The target is a viral replication-associated protein, or possibly one domain of it: MGILSIVLRGISGVGKSVLTHYLERVLHKLGKRVAVISKDAYRTYLNEREGYHYTKEEERRVTEWYRETYRRTAERDDLDYIICDNTHTREEEVLIPCTLTGNVEKAVVIFVGNNTSRTNSSVPEEVIERQRSELEETTPLMINLYAGGAIEWFVIPPRSSDENVAREMIEEFEIIKQECI

The starting binder is a nanobody of 124 residues: QVQLQESGGGLEQAGDSLRLSCAASGLTSSTYGMGWFRQAPGKEREFVAYINLYVDITYYTNSVKGRFTISRDNAKNTVYLQMNSLKPEDTAVYYCARARGYRLLSSPSDADYWGQGTQVTVSS

Folding the sequences together gives this model.
């Protein structure tokens, strides 16, 4: 049985990491072997060792780390799932887990919907608007990937994740995996 | 139990407009998306439009982009399909559907509840 990649997609602050937490927790309770790949985790590692600034050069470095890390992880034969906990708002990000490589047979993309409220966001509005524009620009790519059979596509409201939501999604993921035999 | 009731179908001329309504009852907290499908005689049921009930996401099949608009009125539990610039190839029975779970609704297998359908006929 191959790997299913769970690809989160959405702007900063919509609850992707909370969903990742519950997905990982429920998958672990089911005895599934899971790898989590997060650009934020790598940025934290870099910051602790050498300092990290959001520059074009450092963001390109992080994206290349993501590409290589995903490639190696997809070659493993001891995993059931990969969780890609990133915004996936740009084409190069989307194509990393959605091109299907190694032992990955399918990707499920979970679009965590936009939050139009600004009252509780620590991310500057300019960054959020750029991410919204990037999501819109990459929607045709997502439609093509879905039509070509590389992905299944899920949508949830922002900051709505809990253990029940994760459990319901994982039930669907297991059906999708069985269909890929 | 979820029930979906379409209305607003009819006979129109090419270039005219028509608005379909889908009144929904029995929706639960797990209902996140609704949409429209259509089925022409002798063809399979095909996706037309999708709207999420909680976030600002809409999605259309290519042949209706720019002509059709899906919208919602949550106070009335109603989803609408505004069909402008109608063409004879839009002739079909139109079905309202609810997305199964959290899935994006783009094929019939993504839906778990259907309305009875409303006929739209467009003459040249």
């Amino acid at each position: 049985m191959g790997i299913l990649s769970i690809v989160l997609r959405g702007i900063s602050g919509v609850g992707k990491s909370v969903l990742t937490h519950y997905l990982e927790r429920v998958l672990h309770k089911l005895g599934k072997r899971v790898a989590v790949i997060s650009k934020d985790a790598y940025r934290t590692y870099l910051n602790e060792r050498e300092g990290y600034h959001y520059t074009k050069e450092e963001e390109r470095r992080v994206t290349e780390w993501y590409r290589e890390t995903y490639r190696r992880t997809a070659e493993r034969d001891d995993l059931d799932y990969i969780i890609c906990d990133n915004t996936h708002t740009r084409e190069e990000e989307v194509l990393i887990p959605c091109t299907l490589t190694g032992n990955v047979e399918k990707a499920v993309v979970i679009f965590v919907g936009n939050n139009t409220s600004r009252t509780n966001s620590s991310v500057p509005e300019e960054v959020i608007e750029r991410q919204r524009s990037e999501l819109e620009e990459t929607t045709p790519l997502m439609i093509n990937l879905y039509a070509g059979g590389a992905i299944e596509w899920f949508v949830i409201p922002p900051r709505s994740s809990d253990e029940n939501v994760a459990r319901e999604m994982i039930e669907e993921f297991e059906i999708i995996k069985q269909e890929c035999i | 139990q979820v029930q979906l009731q379409e209305s607003g179908g009819g006979l129109e001329q090419a270039g005219d407009s028509l608005r379909l309504s889908c009144a929904a009852s029995g929706l639960t907290s797990s209902t996140y998306g609704m949409g429209w499908f259509r089925q022409a005689p002798g063809k399979e049921r095909e996706f037309v439009a999708y709207i999420n009930l909680y976030v600002d996401i809409t999605y259309y099949t290519n042949s209706v982009k720019g002509r059709f608009t899906i919208s919602r009125d949550n106070a009335k539990n109603t989803v609408y399909l505004q069909m402008n610039s109608l063409k004879p190839e839009d002739t079909a029975v139109y079905y309202c559907a609810r997305a199964r779970g959290y899935r994006l609704l783009s094929s019939p297998s993504d839906a778990d509840y259907w309305g009875q359908g409303t006929q739209v006929t467009v003459s040249s």

Residues are numbered sequentially along each chain, not by an antibody scheme. The structures shown and the effects on binding, however reasonable they look, are computed and have not been measured.

The site centres on a target strand running from I151 to I156. Helices contribute I143 and Y146 on one side, and V165, E168, M169 and E172 on the other. The nanobody's CDR3 pairs with the strand through backbone hydrogen bonds, while its CDR1 and CDR2 rest against the target's F111, I143 and P157. Each trial makes one mutation in the baseline, the best design so far, and is compared with it.

Trial 1 makes Y102D in CDR3, and the variant is predicted to bind far more weakly. The tyrosine lies against the target's I156, V165, E168 and M169 and hydrogen-bonds to E168, while its backbone pairs with V155. With aspartate, no reliable pose emerges. A short, charged side chain probably cannot cover this largely nonpolar patch, and it may also be repelled by E168.

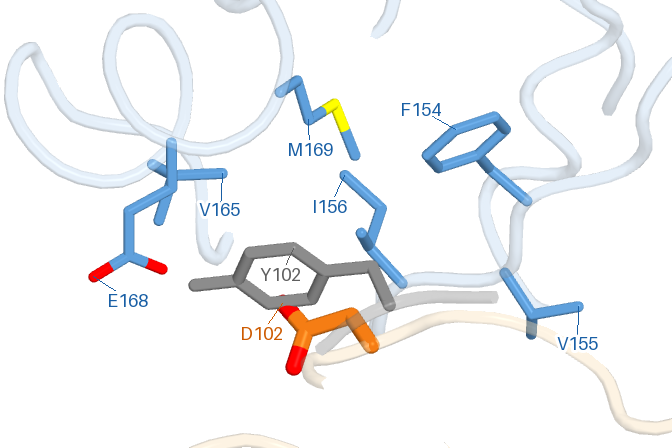
Y102D, laid onto the baseline pose, near target residues I156, V165, E168 and M169, with the old side chain gray, the new one orange and the target blue. The close-ups each come from a single predicted structure, whose polar contacts are dashed; the text follows the consensus of the predictions, so the two can differ.

Trial 2 changes the next CDR3 residue with R103M, and computed binding goes down. The arginine forms salt bridges with the target's E152 and E172 and leans on F154. Methionine is also long and flexible, but has no charge to offer the glutamates, which may be why the variant finds no well-defined position on the target.

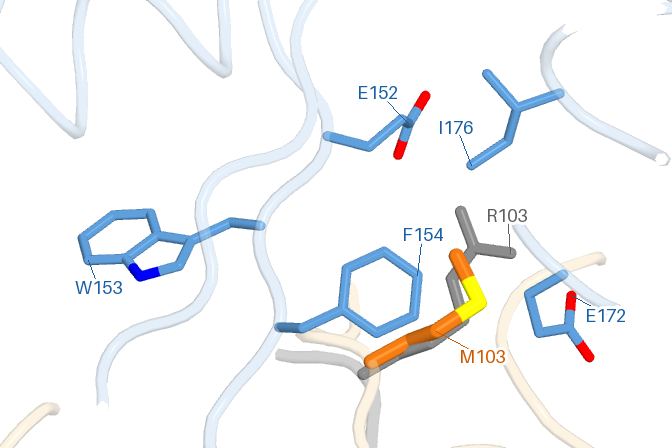
R103M beside target residues E152, F154 and E172.

In trial 3, D110L, also in CDR3, is expected to help greatly. The aspartate hydrogen-bonds to the target's Y146, but sits near the like charge of E152. Leucine only grazes Y146, and the binder's L104 loses its contact with target V155. With so little new packing, the likely benefit is the removal of a repulsion that costs more than the hydrogen bond is worth. D110L enters the baseline.

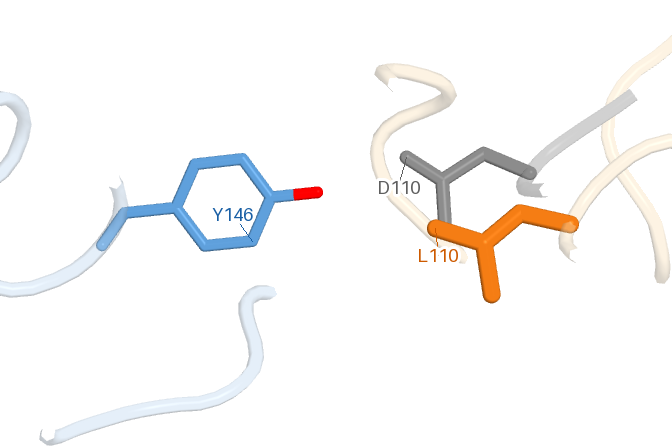
D110L beside the target's Y146.

Trial 4 tests Y50W in CDR2, which is predicted to weaken binding. The tyrosine just brushes the target's V155, and the larger tryptophan makes no consistent contact at all. Elsewhere, the binder's R103 gains a salt bridge to target E179, while its L104 loses a backbone hydrogen bond to Y146. The bulkier ring may be nudging CDR3. Y50 stays.

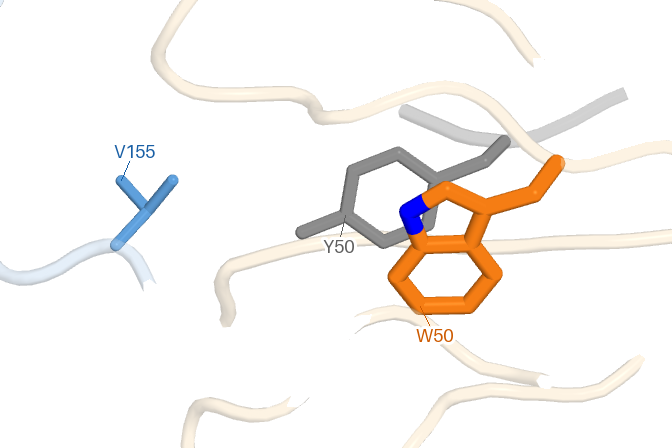
Y50W near the target's V155.

With R103H in trial 5, computed binding falls sharply. In this baseline the arginine bridges the target's E152 and E172 and lies along F154 and I176. The histidine variant cannot be placed with confidence. Histidine is shorter and mostly uncharged at neutral pH, so it probably replaces neither the reach nor the charge.

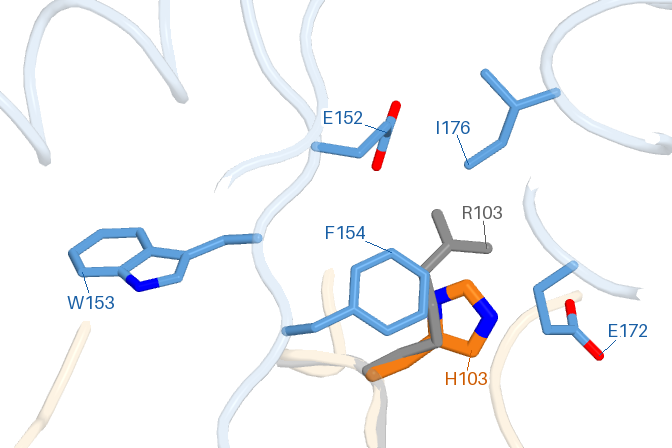
R103H among target residues E152, F154, E172 and I176.

Trial 6, Y102L, is predicted to bind much more weakly. Leucine preserves the backbone bond to the target's V155 and still touches M169, but gives up the packing on I156, V165 and E168 and the hydrogen bond to E168. The binder's L104 also loses its backbone bond to target Y146. Being nonpolar is apparently not enough at 102, where the breadth of the ring seems to matter.

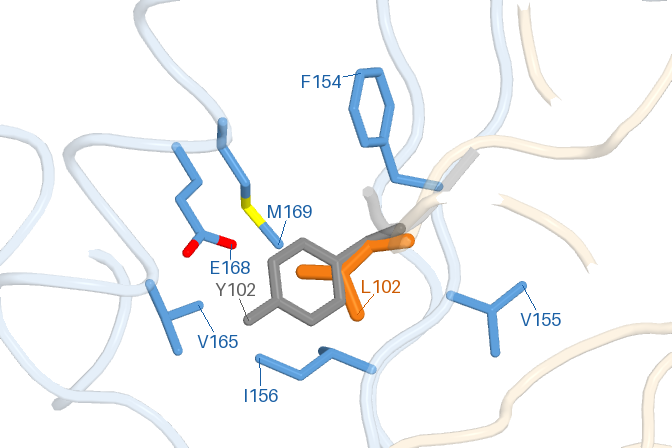
Y102L with target residues V155, I156, V165, E168 and M169.

Trial 7 makes R103K, which is expected to hurt badly. Lysine keeps the salt bridge to the target's E152 and the contact with F154, but no longer reaches E172 or I176. The binder's N52 picks up a contact with target V155, and its L104 loses the backbone bond to Y146. Since the charge is unchanged, the result suggests a need for arginine's longer side chain and broad guanidinium group, which can serve glutamates on both sides.

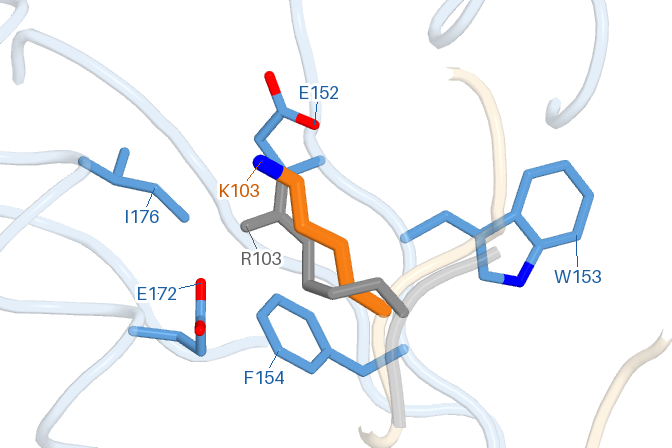
R103K with target residues E152, F154, E172 and I176.

In trial 8, Y102N sends computed binding steeply down. The tyrosine's contacts with the target's I156, V165, E168 and M169 give way to an uncertain pose. Asparagine resembles aspartate without the charge, so repulsion alone is unlikely to explain trial 1. Both residues lack the ring's large packing surface.

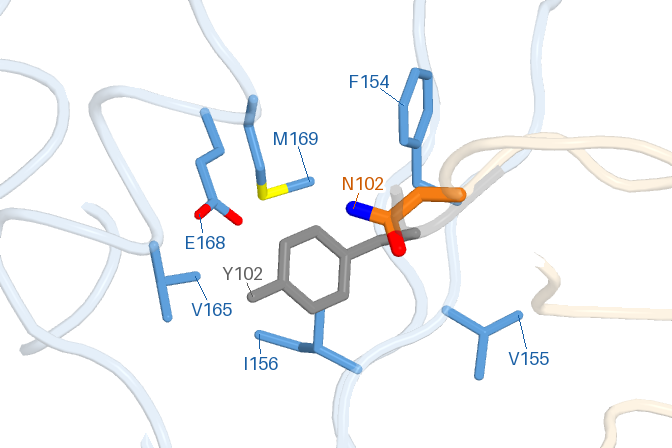
Y102N near target residues I156, V165, E168 and M169.

Trial 9 introduces S106Y in CDR3, and the variant is predicted to bind far more weakly. The small serine sits against the target's Y146 and hydrogen-bonds to it. Tyrosine also has a hydroxyl, but the variant settles into no dependable pose. One possible reason is that a rigid ring cannot fit beside Y146 without displacing the loop.

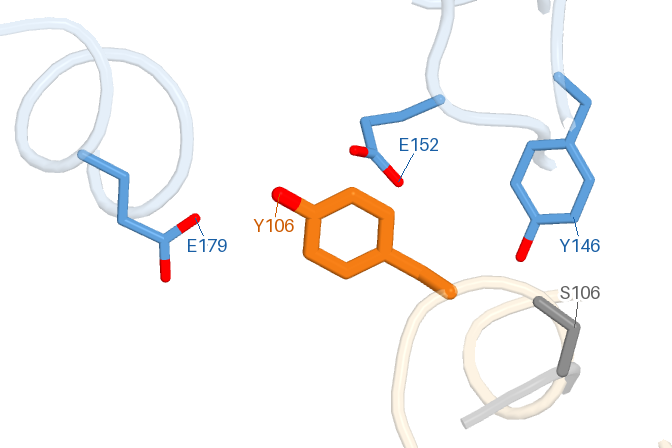
S106Y, laid onto the baseline pose, with target residues Y146, E152 and E179.

Trial 10 makes S106R at the same position, and computed binding rises sharply. Arginine keeps serine's packing and hydrogen bonding with the target's Y146, and adds a hydrogen bond to that residue's backbone. Elsewhere, the binder's R103 gains packing on target E152 and a salt bridge to E179, and its N52 meets V155, although its L104 loses the backbone bond to Y146. Position 106 can therefore hold a large residue. Arginine probably suits it because it can bend around Y146 and brings positive charge to an acidic neighbourhood. S106R joins D110L in the baseline.

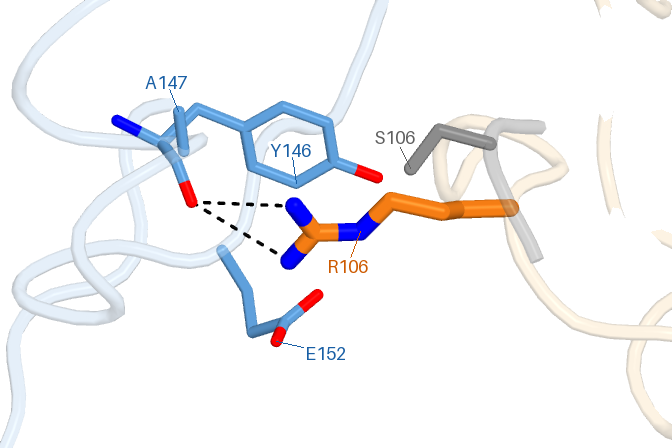
S106R with target residues Y146, A147 and E152.

Trial 11, Y102R, is expected to hurt a great deal. In the current baseline the tyrosine packs against the target's V165, E168 and M169, with its backbone bonded to V155. Arginine keeps that bond, touches I156, V165 and M169, and forms a salt bridge with E168. The binder's L104 even regains its bond to target Y146, but its R103 loses the salt bridge to E172. That loss and the missing ring may together outweigh the new ion pair.

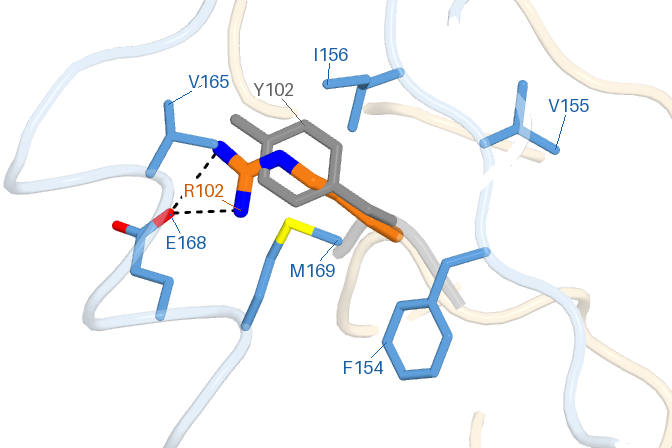
Y102R with target residues V155, I156, V165, E168 and M169.

In trial 12, Y102I is predicted to make binding much weaker. Isoleucine contacts the target's F154, I156 and M169, but loses V165, E168 and the backbone bond to V155. It branches close to the main chain, which may hinder the pairing with the strand, and it seems too short to cover the helix as tyrosine does.

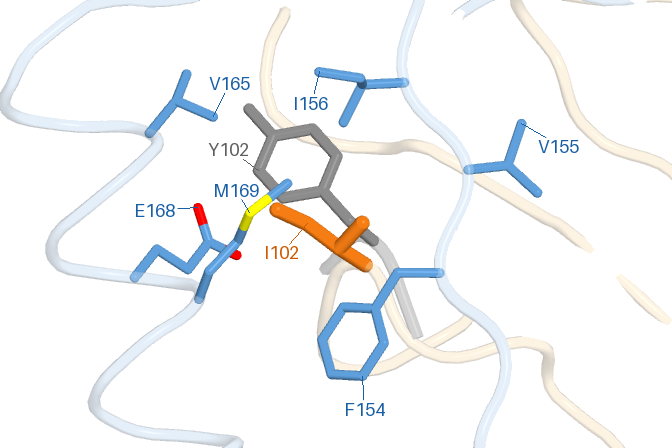
Y102I with target residues F154, V155, I156 and M169.

Trial 13 removes only the hydroxyl with Y102F, and computed binding goes down, though less steeply than with the other replacements here. Phenylalanine keeps the packing on the target's V165, E168 and M169 and adds F154, I156 and E172. Its backbone, however, now bonds to E172 instead of V155. The ring appears to supply much of what this position needs, while the hydroxyl may help to seat it so that the backbone stays paired with the strand.

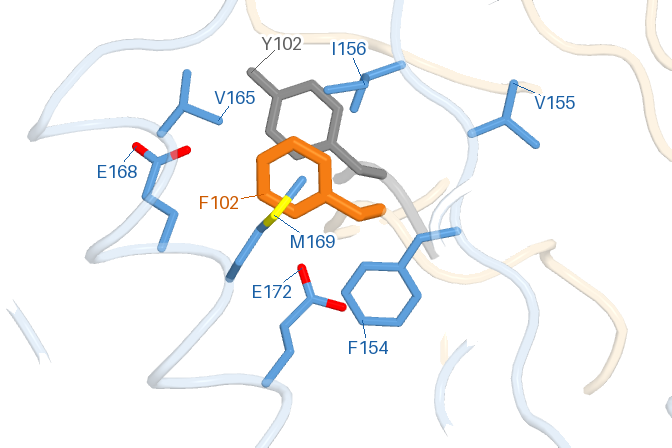
Y102F with target residues V155, V165, E168, M169 and E172.

Trial 14 repeats Y102L, now with R106 present, and the variant is again predicted to bind far more weakly. Leucine retains the backbone bond to the target's V155 and touches E168 and M169, but loses V165. The gain at 106 does not seem to make the ring at 102 dispensable.

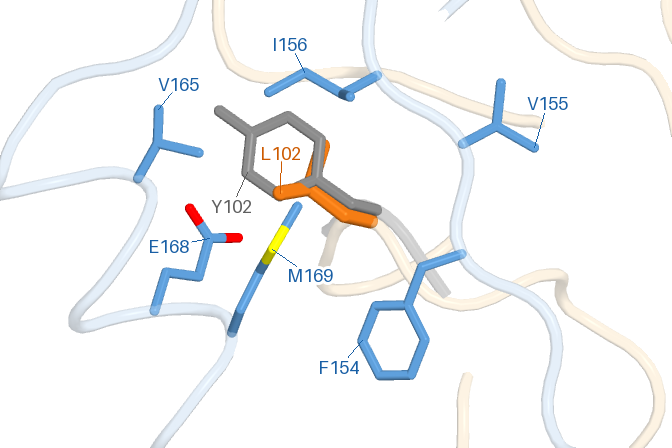
Y102L with target residues V155, V165, E168 and M169.

Trial 15 tests L110Y, which is expected to hurt. In this baseline the leucine makes only glancing contact with the target's E172, and tyrosine makes equally faint contact with E179, while the binder's L104 regains its packing on target V155. Both side chains are uncharged, and the contacts do not explain the difference. L110 stays.

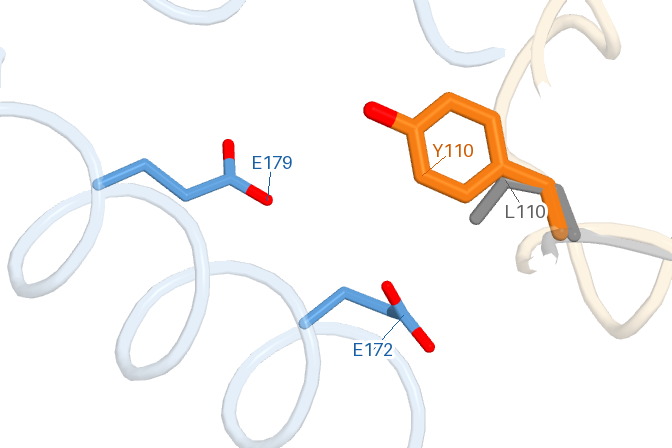
L110Y near target residues E172 and E179.

With R103I in trial 16, computed binding drops a long way. The arginine now forms salt bridges with the target's E152, E172 and E179, and packs against F154 and I176. The isoleucine variant has no trustworthy pose. A short, nonpolar side chain might suit F154 and I176, but it presumably leaves the acidic cluster without a partner.

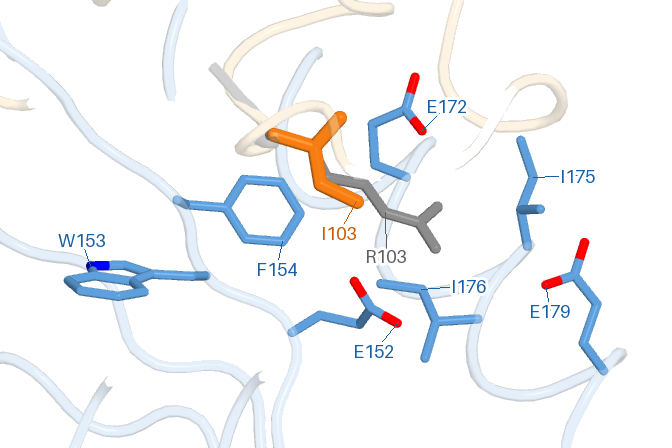
R103I among target residues E152, F154, E172, I176 and E179.

Trial 17 makes L104V in CDR3, and the variant is predicted to bind more tightly. Like leucine, valine packs against the target's Y146 and W153 and pairs with the backbone of W153, and it also restores the backbone bond to Y146. Nearby, the binder's Y59, R100 and Y102 gain packing on target W153, E172 and F154, respectively. In exchange, the binder's V55 loses target N114, and its R103 loses the packing on E152 and the salt bridge to E179. Valine is smaller and favors an extended backbone, so it may let the loop sit more snugly against the strand. L104V is kept.

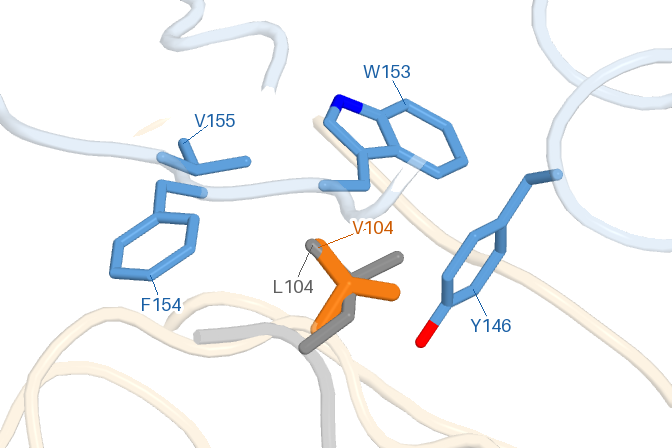
L104V with target residues Y146, W153, F154 and V155.

The best design overall carries L104V, S106R and D110L. Its interface is modelled with confidence, and it is predicted to bind far more tightly than the starting nanobody: QVQLQESGGGLEQAGDSLRLSCAASGLTSSTYGMGWFRQAPGKEREFVAYINLYVDITYYTNSVKGRFTISRDNAKNTVYLQMNSLKPEDTAVYYCARARGYRVLRSPSLADYWGQGTQVTVSS

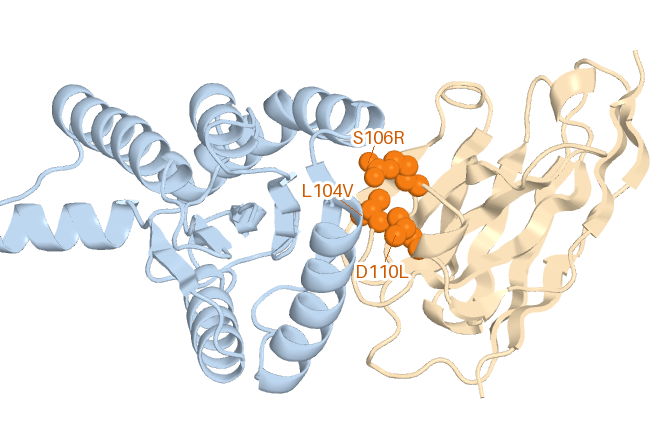
The whole final complex, with the target pale blue, the binder pale orange and the side chains changed by L104V, S106R and D110L as orange spheres.

For this target, the predictions favor a CDR3 that pairs its backbone with the strand at W153 and V155, with binder positions 102 to 106 carrying the core of the interface. Position 102 calls for tyrosine, spread over the target's I156, V165, E168 and M169. Phenylalanine is the least costly substitute tried, and aliphatic, small polar and charged residues all cost far more. Position 103 calls for arginine, spanning target E152 and E172, and even lysine falls well short. A compact valine is favored at 104, against target Y146 and W153. At 106 the preference is for a flexible, positive arginine, which in the final model bonds to the target backbone at Y146 and I151 and forms a salt bridge with E152.

Around this core, the binder's R100 pairs with target E172, and its Y32, Y54, V55, I57 and Y59 cover the nonpolar surface formed by F111, I143, W153, V155 and P157, although none of these binder positions is tested by mutation. Position 110 does best with leucine, probably because it keeps negative charge away from the target's E152. The predictions argue against aspartate there, and against adding aromatic bulk at binder positions 50, 106 or 110.